# Recognition of a MarR-type protein by a helical minibinder

The starting design is a 70-residue, three-helix minibinder that lays its first two helices against an HTH marR-type domain-containing protein.

Target sequence: MDGPRDRNVFGAFALMISEDIVRASSSRAPEEGPAASALALIAHKPGLSVRMLAIGVGLSHAAAVRLADRLTTQGLIESRATSTDGRVRSLYLTSAGQEASAAVLAARDEVIAEGLSILNKGEMKFLADIAERVLRARLENLEHSYRICRLCCYEGCTDCPIDAELHERGLDRA

Starting binder sequence: MTLTEEQFFKIAEKLQESFGKMSYKLGRKFQHINRKFWKNAGNEKKQKKLLKKLKELYKEFLKELKERSQ

On binder helix 1, E6 and F9 meet target strand residues R80 and Y92, while E13 and E17 reach the target loop from T82 to T84. Helix 2 runs from Y24 and R28, beside target D163, to R35 and W38, beside target P46.

All structures are computed, as is every verdict on whether binding rises, falls or holds; nothing is measured. Each trial alters the parent sequence, meaning the best design so far.

## Trial 1: Positions 13, 17, 24 and 32

The substitutions are E to I at position 13, E to H at 17, Y to N at 24 and H to S at 32. The two glutamates hydrogen-bond to target S83 and T84, Y24 rests against target D163, A164 and H167, and H32 has no lasting partner.

When modeled, this combination appears to impair binding. No reliable pose emerges, perhaps because both interface helices give up contacts at once.

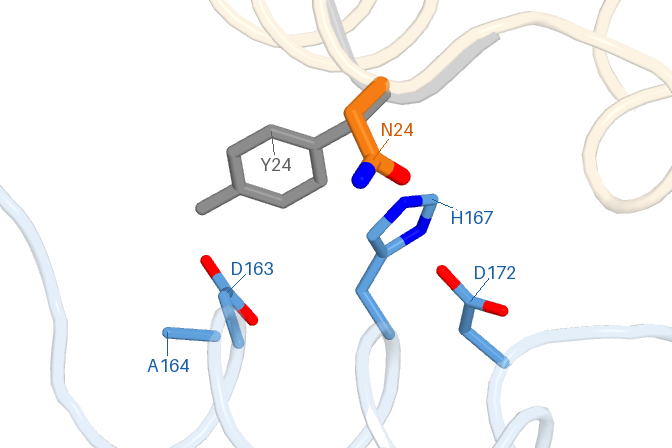
Y (gray) to N (orange) at position 24, overlaid on the parent pose, with target D163, A164 and H167 in blue. These views use one predicted model apiece and draw its polar contacts as dashes; only those that persist from model to model count as bonds in the text.

## Trial 2: Positions 9 and 32

F to E at position 9 accompanies H to R at 32. Of the original pair, only F9 steadily touches the target, at R80 and Y92.

If these substitutions are applied, binding is predicted to go down. The variant cannot be placed with confidence. Glutamate could in principle pair with target R80, but probably cannot replace the ring's nonpolar surface.

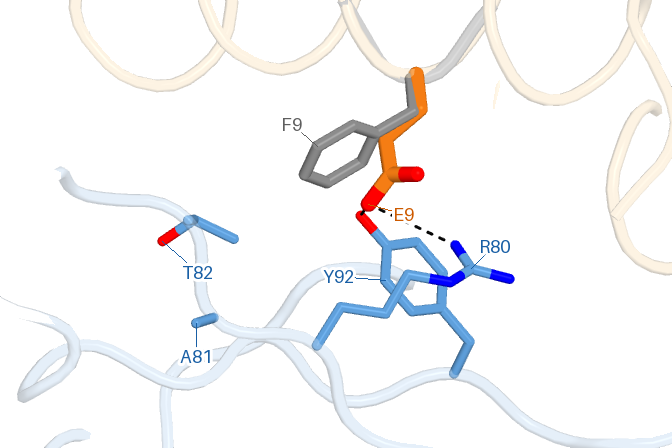
F to E at position 9, with target R80 and Y92.

## Trial 3: Positions 6, 28, 35 and 38

This trial combines E to Q at position 6, R to W at 28, R to Y at 35 and W to L at 38. Binder E6 and R28 form salt bridges with target R80 and D163, respectively. Binder R35 hydrogen-bonds to target H44, and W38 lies against target P46 and Y92.

Afterward, the binder is expected to hold the target more loosely than the parent sequence does. Its placement is uncertain. Removing the charges behind both bridges is a plausible cause, though no substitution is tested alone.

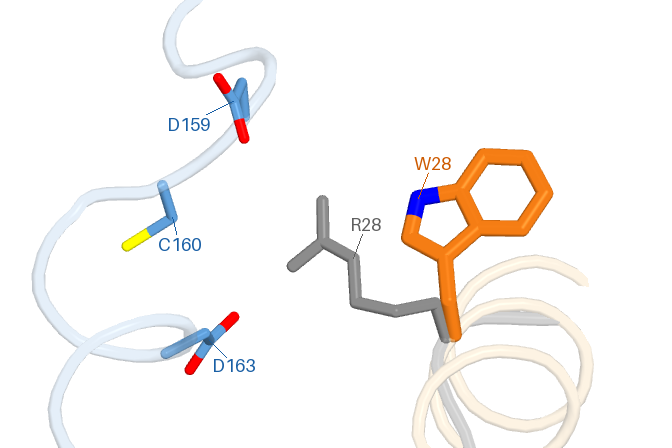
R to W at position 28, overlaid on the parent pose, with target D159, C160 and D163.

## Trial 4: Positions 28 and 35

R to Y at position 28 is paired with R to E at 35. The first arginine bridges to target D163; the second contacts target H44, P46 and Y154, close to the like charge of K45.

Benchmarked against the parent sequence, the variant ranks lower for predicted binding. It has no dependable pose. Any attraction between the new glutamate and target K45 seems insufficient to offset losing both arginines.

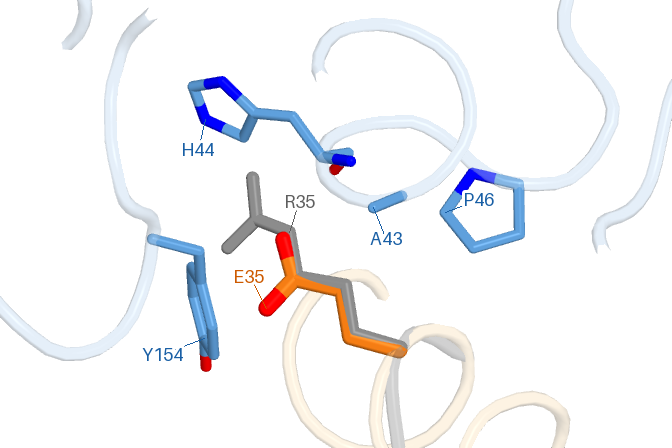
R to E at position 35, overlaid on the parent pose, with target H44, P46 and Y154.

## Trial 5: Positions 9 and 39

The substitutions are F to Y at position 9 and K to H at 39. Binder F9 leans on target R80 and Y92, while K39 touches target Q98 and pairs with E155.

In the model, binding appears about the same, so the parent sequence is kept. Binder Y9 still meets target Y92 and hydrogen-bonds to the backbone of A81. Binder H39 trades the salt bridge for hydrogen bonds to target Q98 and Y154. Gains and losses may roughly cancel.

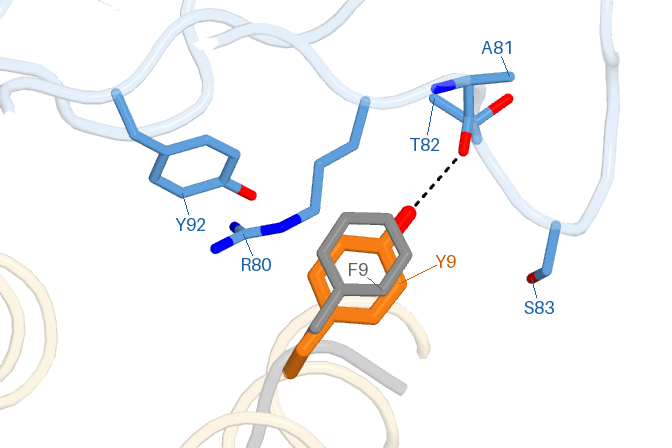
F to Y at position 9, with target R80, A81 and Y92.

## Trial 6: Positions 9, 28, 32 and 38

F to E at position 9 joins R to H at 28, H to L at 32 and W to M at 38. Binder F9 and W38 both touch target Y92, R28 pairs with target D163, and H32 lacks a steady contact.

With these changes, computed binding goes down. No convincing pose results, possibly because target Y92 loses both aromatic neighbors and histidine, mostly uncharged, replaces arginine poorly.

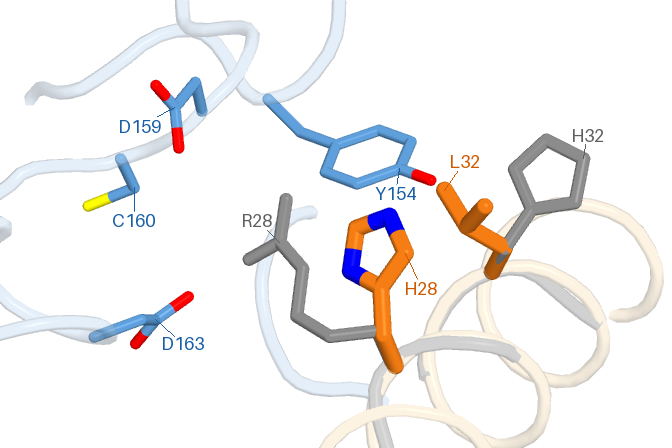
R to H at position 28 and H to L at 32, overlaid on the parent pose, with target Y154, D159 and D163.

## Trial 7: Position 24

The sole substitution is Y to T at position 24, where the ring lies along the target helix bearing D163, A164 and H167.

The binder's predicted hold is looser than that of the parent sequence. Its pose is unresolved, but here the loss belongs to one position. Short, branched threonine probably cannot cover the surface that tyrosine spans.

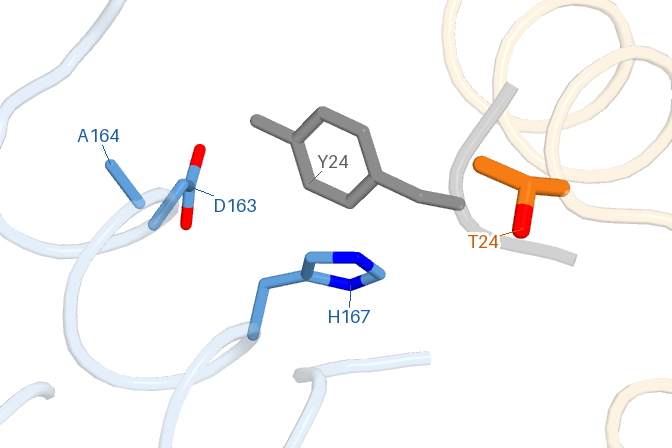
Y to T at position 24, with target D163, A164 and H167.

## Trial 8: Position 41

A to R at position 41 changes a binder loop residue that only grazes target S95.

Against the parent sequence, this variant ranks far higher for predicted binding, and R41 is carried forward. The arginine forms a salt bridge with target E78 and hydrogen-bonds to the backbone of target L93, while its own backbone bonds to target S95. Binder M1 also gains contact with target Y92. Arginine's length and charged, hydrogen-donating tip likely engage partners that alanine leaves unused.

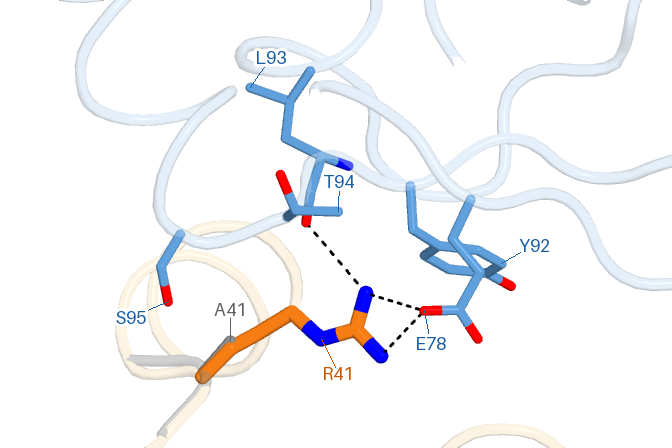
A to R at position 41, with target E78, L93 and S95.

## Trial 9: Positions 9 and 29

F to I at position 9 comes with K to E at 29. The phenylalanine sits against target R80 and Y92; the lysine has no regular target partner.

Modeled together, they appear to enhance binding, and both enter the parent sequence. Binder I9 keeps the ring's partners, and E29 stays unengaged. Elsewhere, binder R41 settles against target T94, while E13 loses its packing against target S83. These small shifts do not clearly explain the gain.

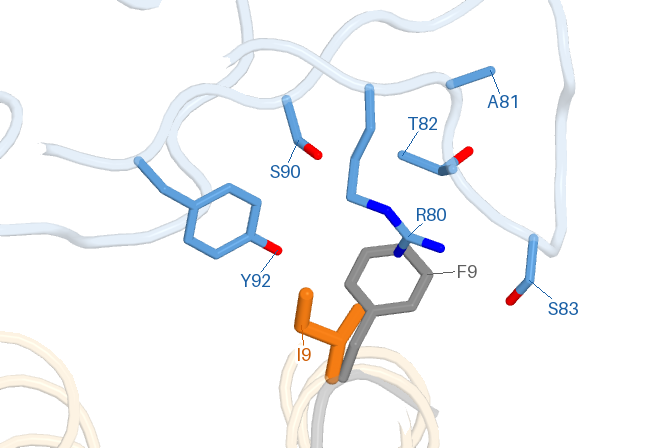
F to I at position 9, with target R80 and Y92.

## Trial 10: Positions 28, 34, 35 and 41

The substitutions are R to V at positions 28 and 35, N to V at 34 and R to H at 41. Binder R28 and R41 bridge to target D163 and E78, while N34 and R35 hydrogen-bond to the target backbone at P46 and H44.

If all four are applied, binding is expected to fall steeply. No trustworthy pose is found. Valine's side chain cannot hydrogen-bond and histidine lacks arginine's reach, so much of the polar interface is probably lost.

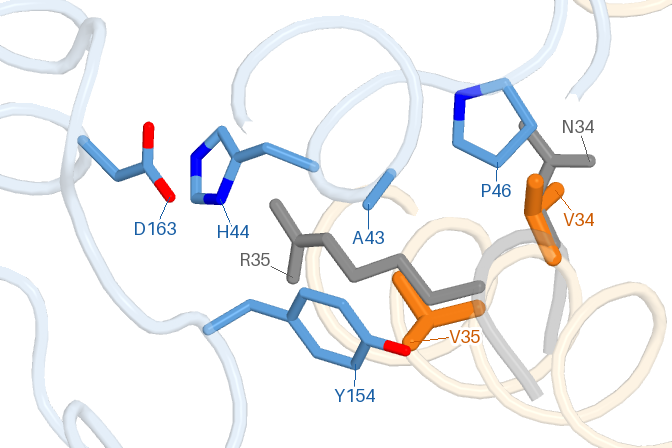
R to V at position 35 and N to V at 34, overlaid on the parent pose, with target H44, P46 and Y154.

## Trial 11: Positions 35 and 41

R to Y at position 35 accompanies R to E at 41. Binder R35 contacts target H44 and Y154, and R41 engages target E78 and L93 through S95.

The modeled binder now holds on far more loosely than the parent sequence. Its new contacts cannot be assigned, but a glutamate facing target E78 would likely turn attraction into repulsion. The tyrosine may add to the cost.

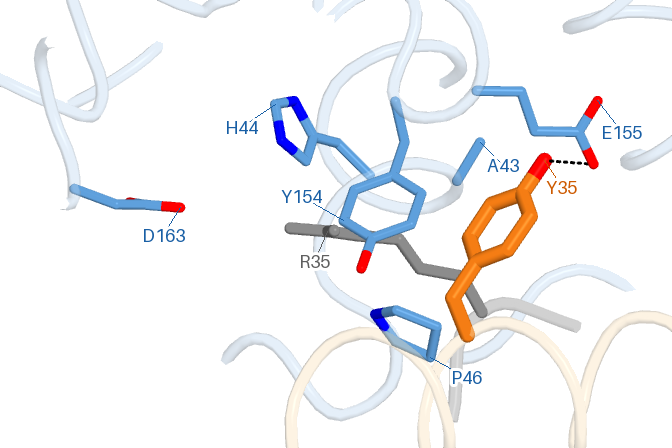
R to Y at position 35, with target H44, P46 and Y154.

## Trial 12: Positions 6 and 24

E to D at position 6 is combined with Y to E at 24. In the parent sequence, E6 pairs with target R80, and Y24 covers target A164 and H167.

The variant ranks far below the parent sequence in computed binding, with no well-defined pose. Aspartate may fall short of target R80, and the new glutamate would put negative charge near target D163 in place of a ring.

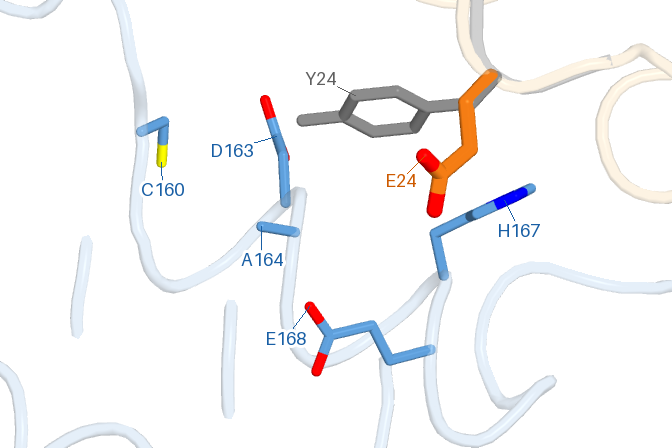
Y to E at position 24, overlaid on the parent pose, with target D163, A164 and H167.

## Trial 13: Positions 9, 23, 24 and 41

This trial makes I to T at position 9, S to D at 23, Y to F at 24 and R to L at 41. Binder I9 meets target R80 and Y92, S23 brushes target H167, Y24 covers target A164 and H167, and R41 bridges to target E78.

As modeled, the set appears to impair binding severely. Binder F24 preserves the ring's packing, but T9 only skims its partners, D23 has no steady one, and E6 loses its bridge to target R80. Binder L41 retains only the contact with target T94. Losses around positions 9 and 41 seem the likeliest causes.

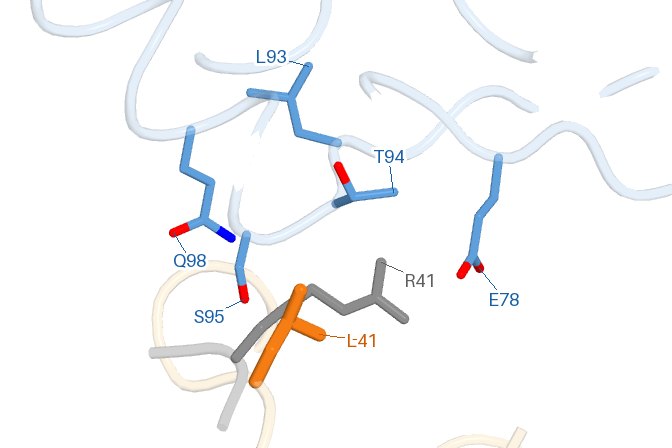
R to L at position 41, with target E78, L93 and T94.

## Trial 14: Positions 20 and 24

G to D at position 20 joins Y to V at 24. The glycine lightly touches the target's tail, D172 to A174, and the tyrosine rests on target A164 and H167.

With this pair applied, predicted binding goes down. Binder D20 lies against target R173, but V24 reaches only target H167, and binder R28 loses its bridge to target D163. The ring may therefore also help to position its neighbors.

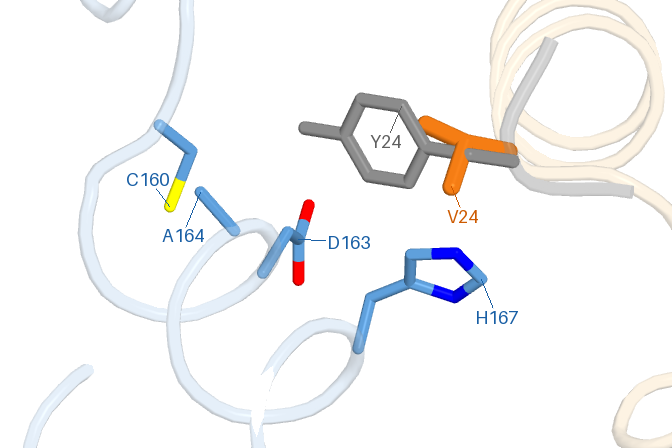
Y to V at position 24, with target D163, A164 and H167.

## Trial 15: Positions 9 and 41

The substitutions are I to V at position 9, which contacts target R80 and Y92, and R to T at 41, which engages target E78 and L93 through S95.

Afterward, the expected hold is far weaker than that of the parent sequence. Binder V9 keeps both partners, whereas T41 scarcely reaches target S95. This points to the missing arginine, although valine may contribute.

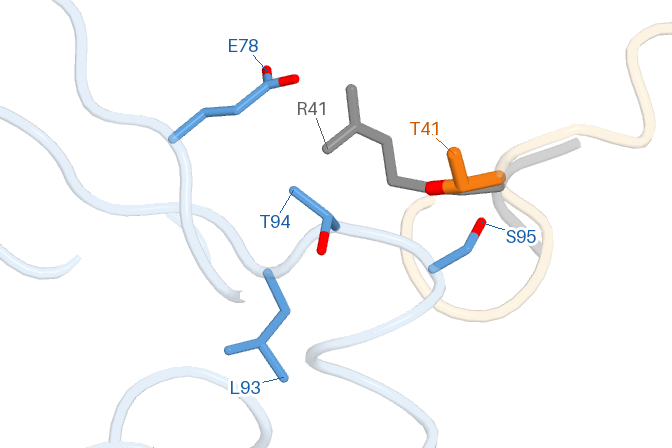
R to T at position 41, with target E78, L93 and S95.

## Trial 16: Positions 7, 16, 31 and 68

Q to E at positions 7 and 16 comes with Q to D at 31 and R to K at 68. Binder Q31 has glancing contact with target K45 and D163; the others make no persistent target contact.

Benchmarked against the parent sequence, the variant ranks higher for predicted binding, and all four substitutions are kept. Binder E16 forms a salt bridge with target R173, and D31 bridges to target K45 and R173 despite the like charge of nearby D163. Binder F19 and G20 also engage target R173, while binder E7 and K68 remain unengaged. The acids at 16 and 31 plausibly secure the target's tail, though neither is tested alone.

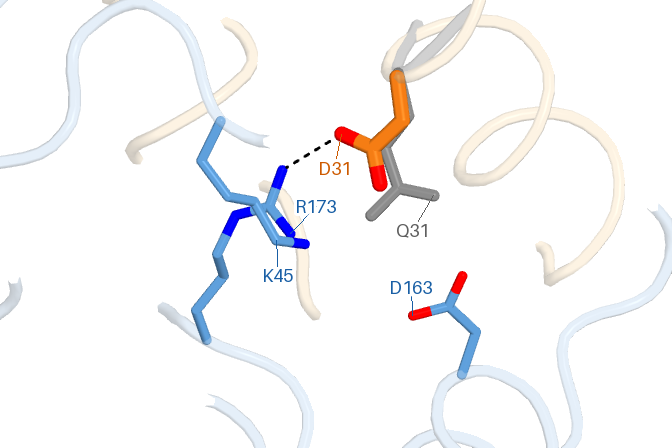
Q to D at position 31, with target K45, D163 and R173.

## What the target asks of a binder

The best design comes from trial 16 and ranks far above the start in predicted binding. It carries the new residues E7, I9, E16, E29, D31, R41 and K68.

Final binder sequence: MTLTEEEFIKIAEKLEESFGKMSYKLGREFDHINRKFWKNRGNEKKQKKLLKKLKELYKEFLKELKEKSQ

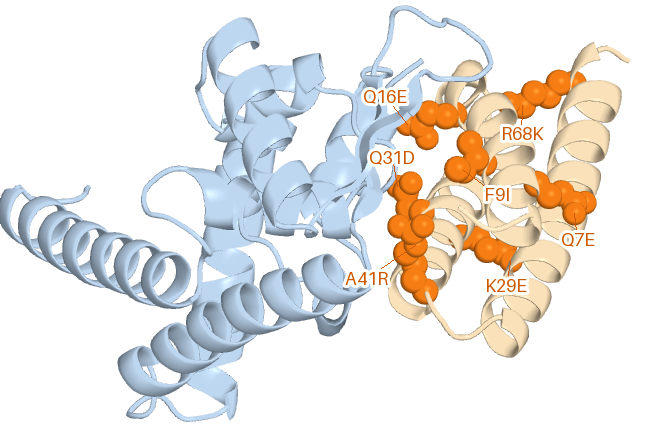
The final complex, with the target pale blue, the binder pale orange and side chains that differ from the start as orange spheres.

The predictions most clearly favor arginine at binder position 41, reaching target E78 and the L93 backbone, and tyrosine at 24, lying along target A164 and H167. Single substitutions support both choices.

Evidence from combined substitutions favors a nonpolar side chain such as isoleucine at 9, against target R80 and Y92, and acids at 16 and 31, facing target R173 and K45. It also supports keeping binder E6 and R28 for salt bridges, E13, E17, N34 and R35 for hydrogen bonds, and W38 for packing.

The predictions disfavor variants with small or acidic residues at 24, glutamate or threonine at 9, any tested replacement for arginine at 41, or a helix 2 stripped of its interface arginines.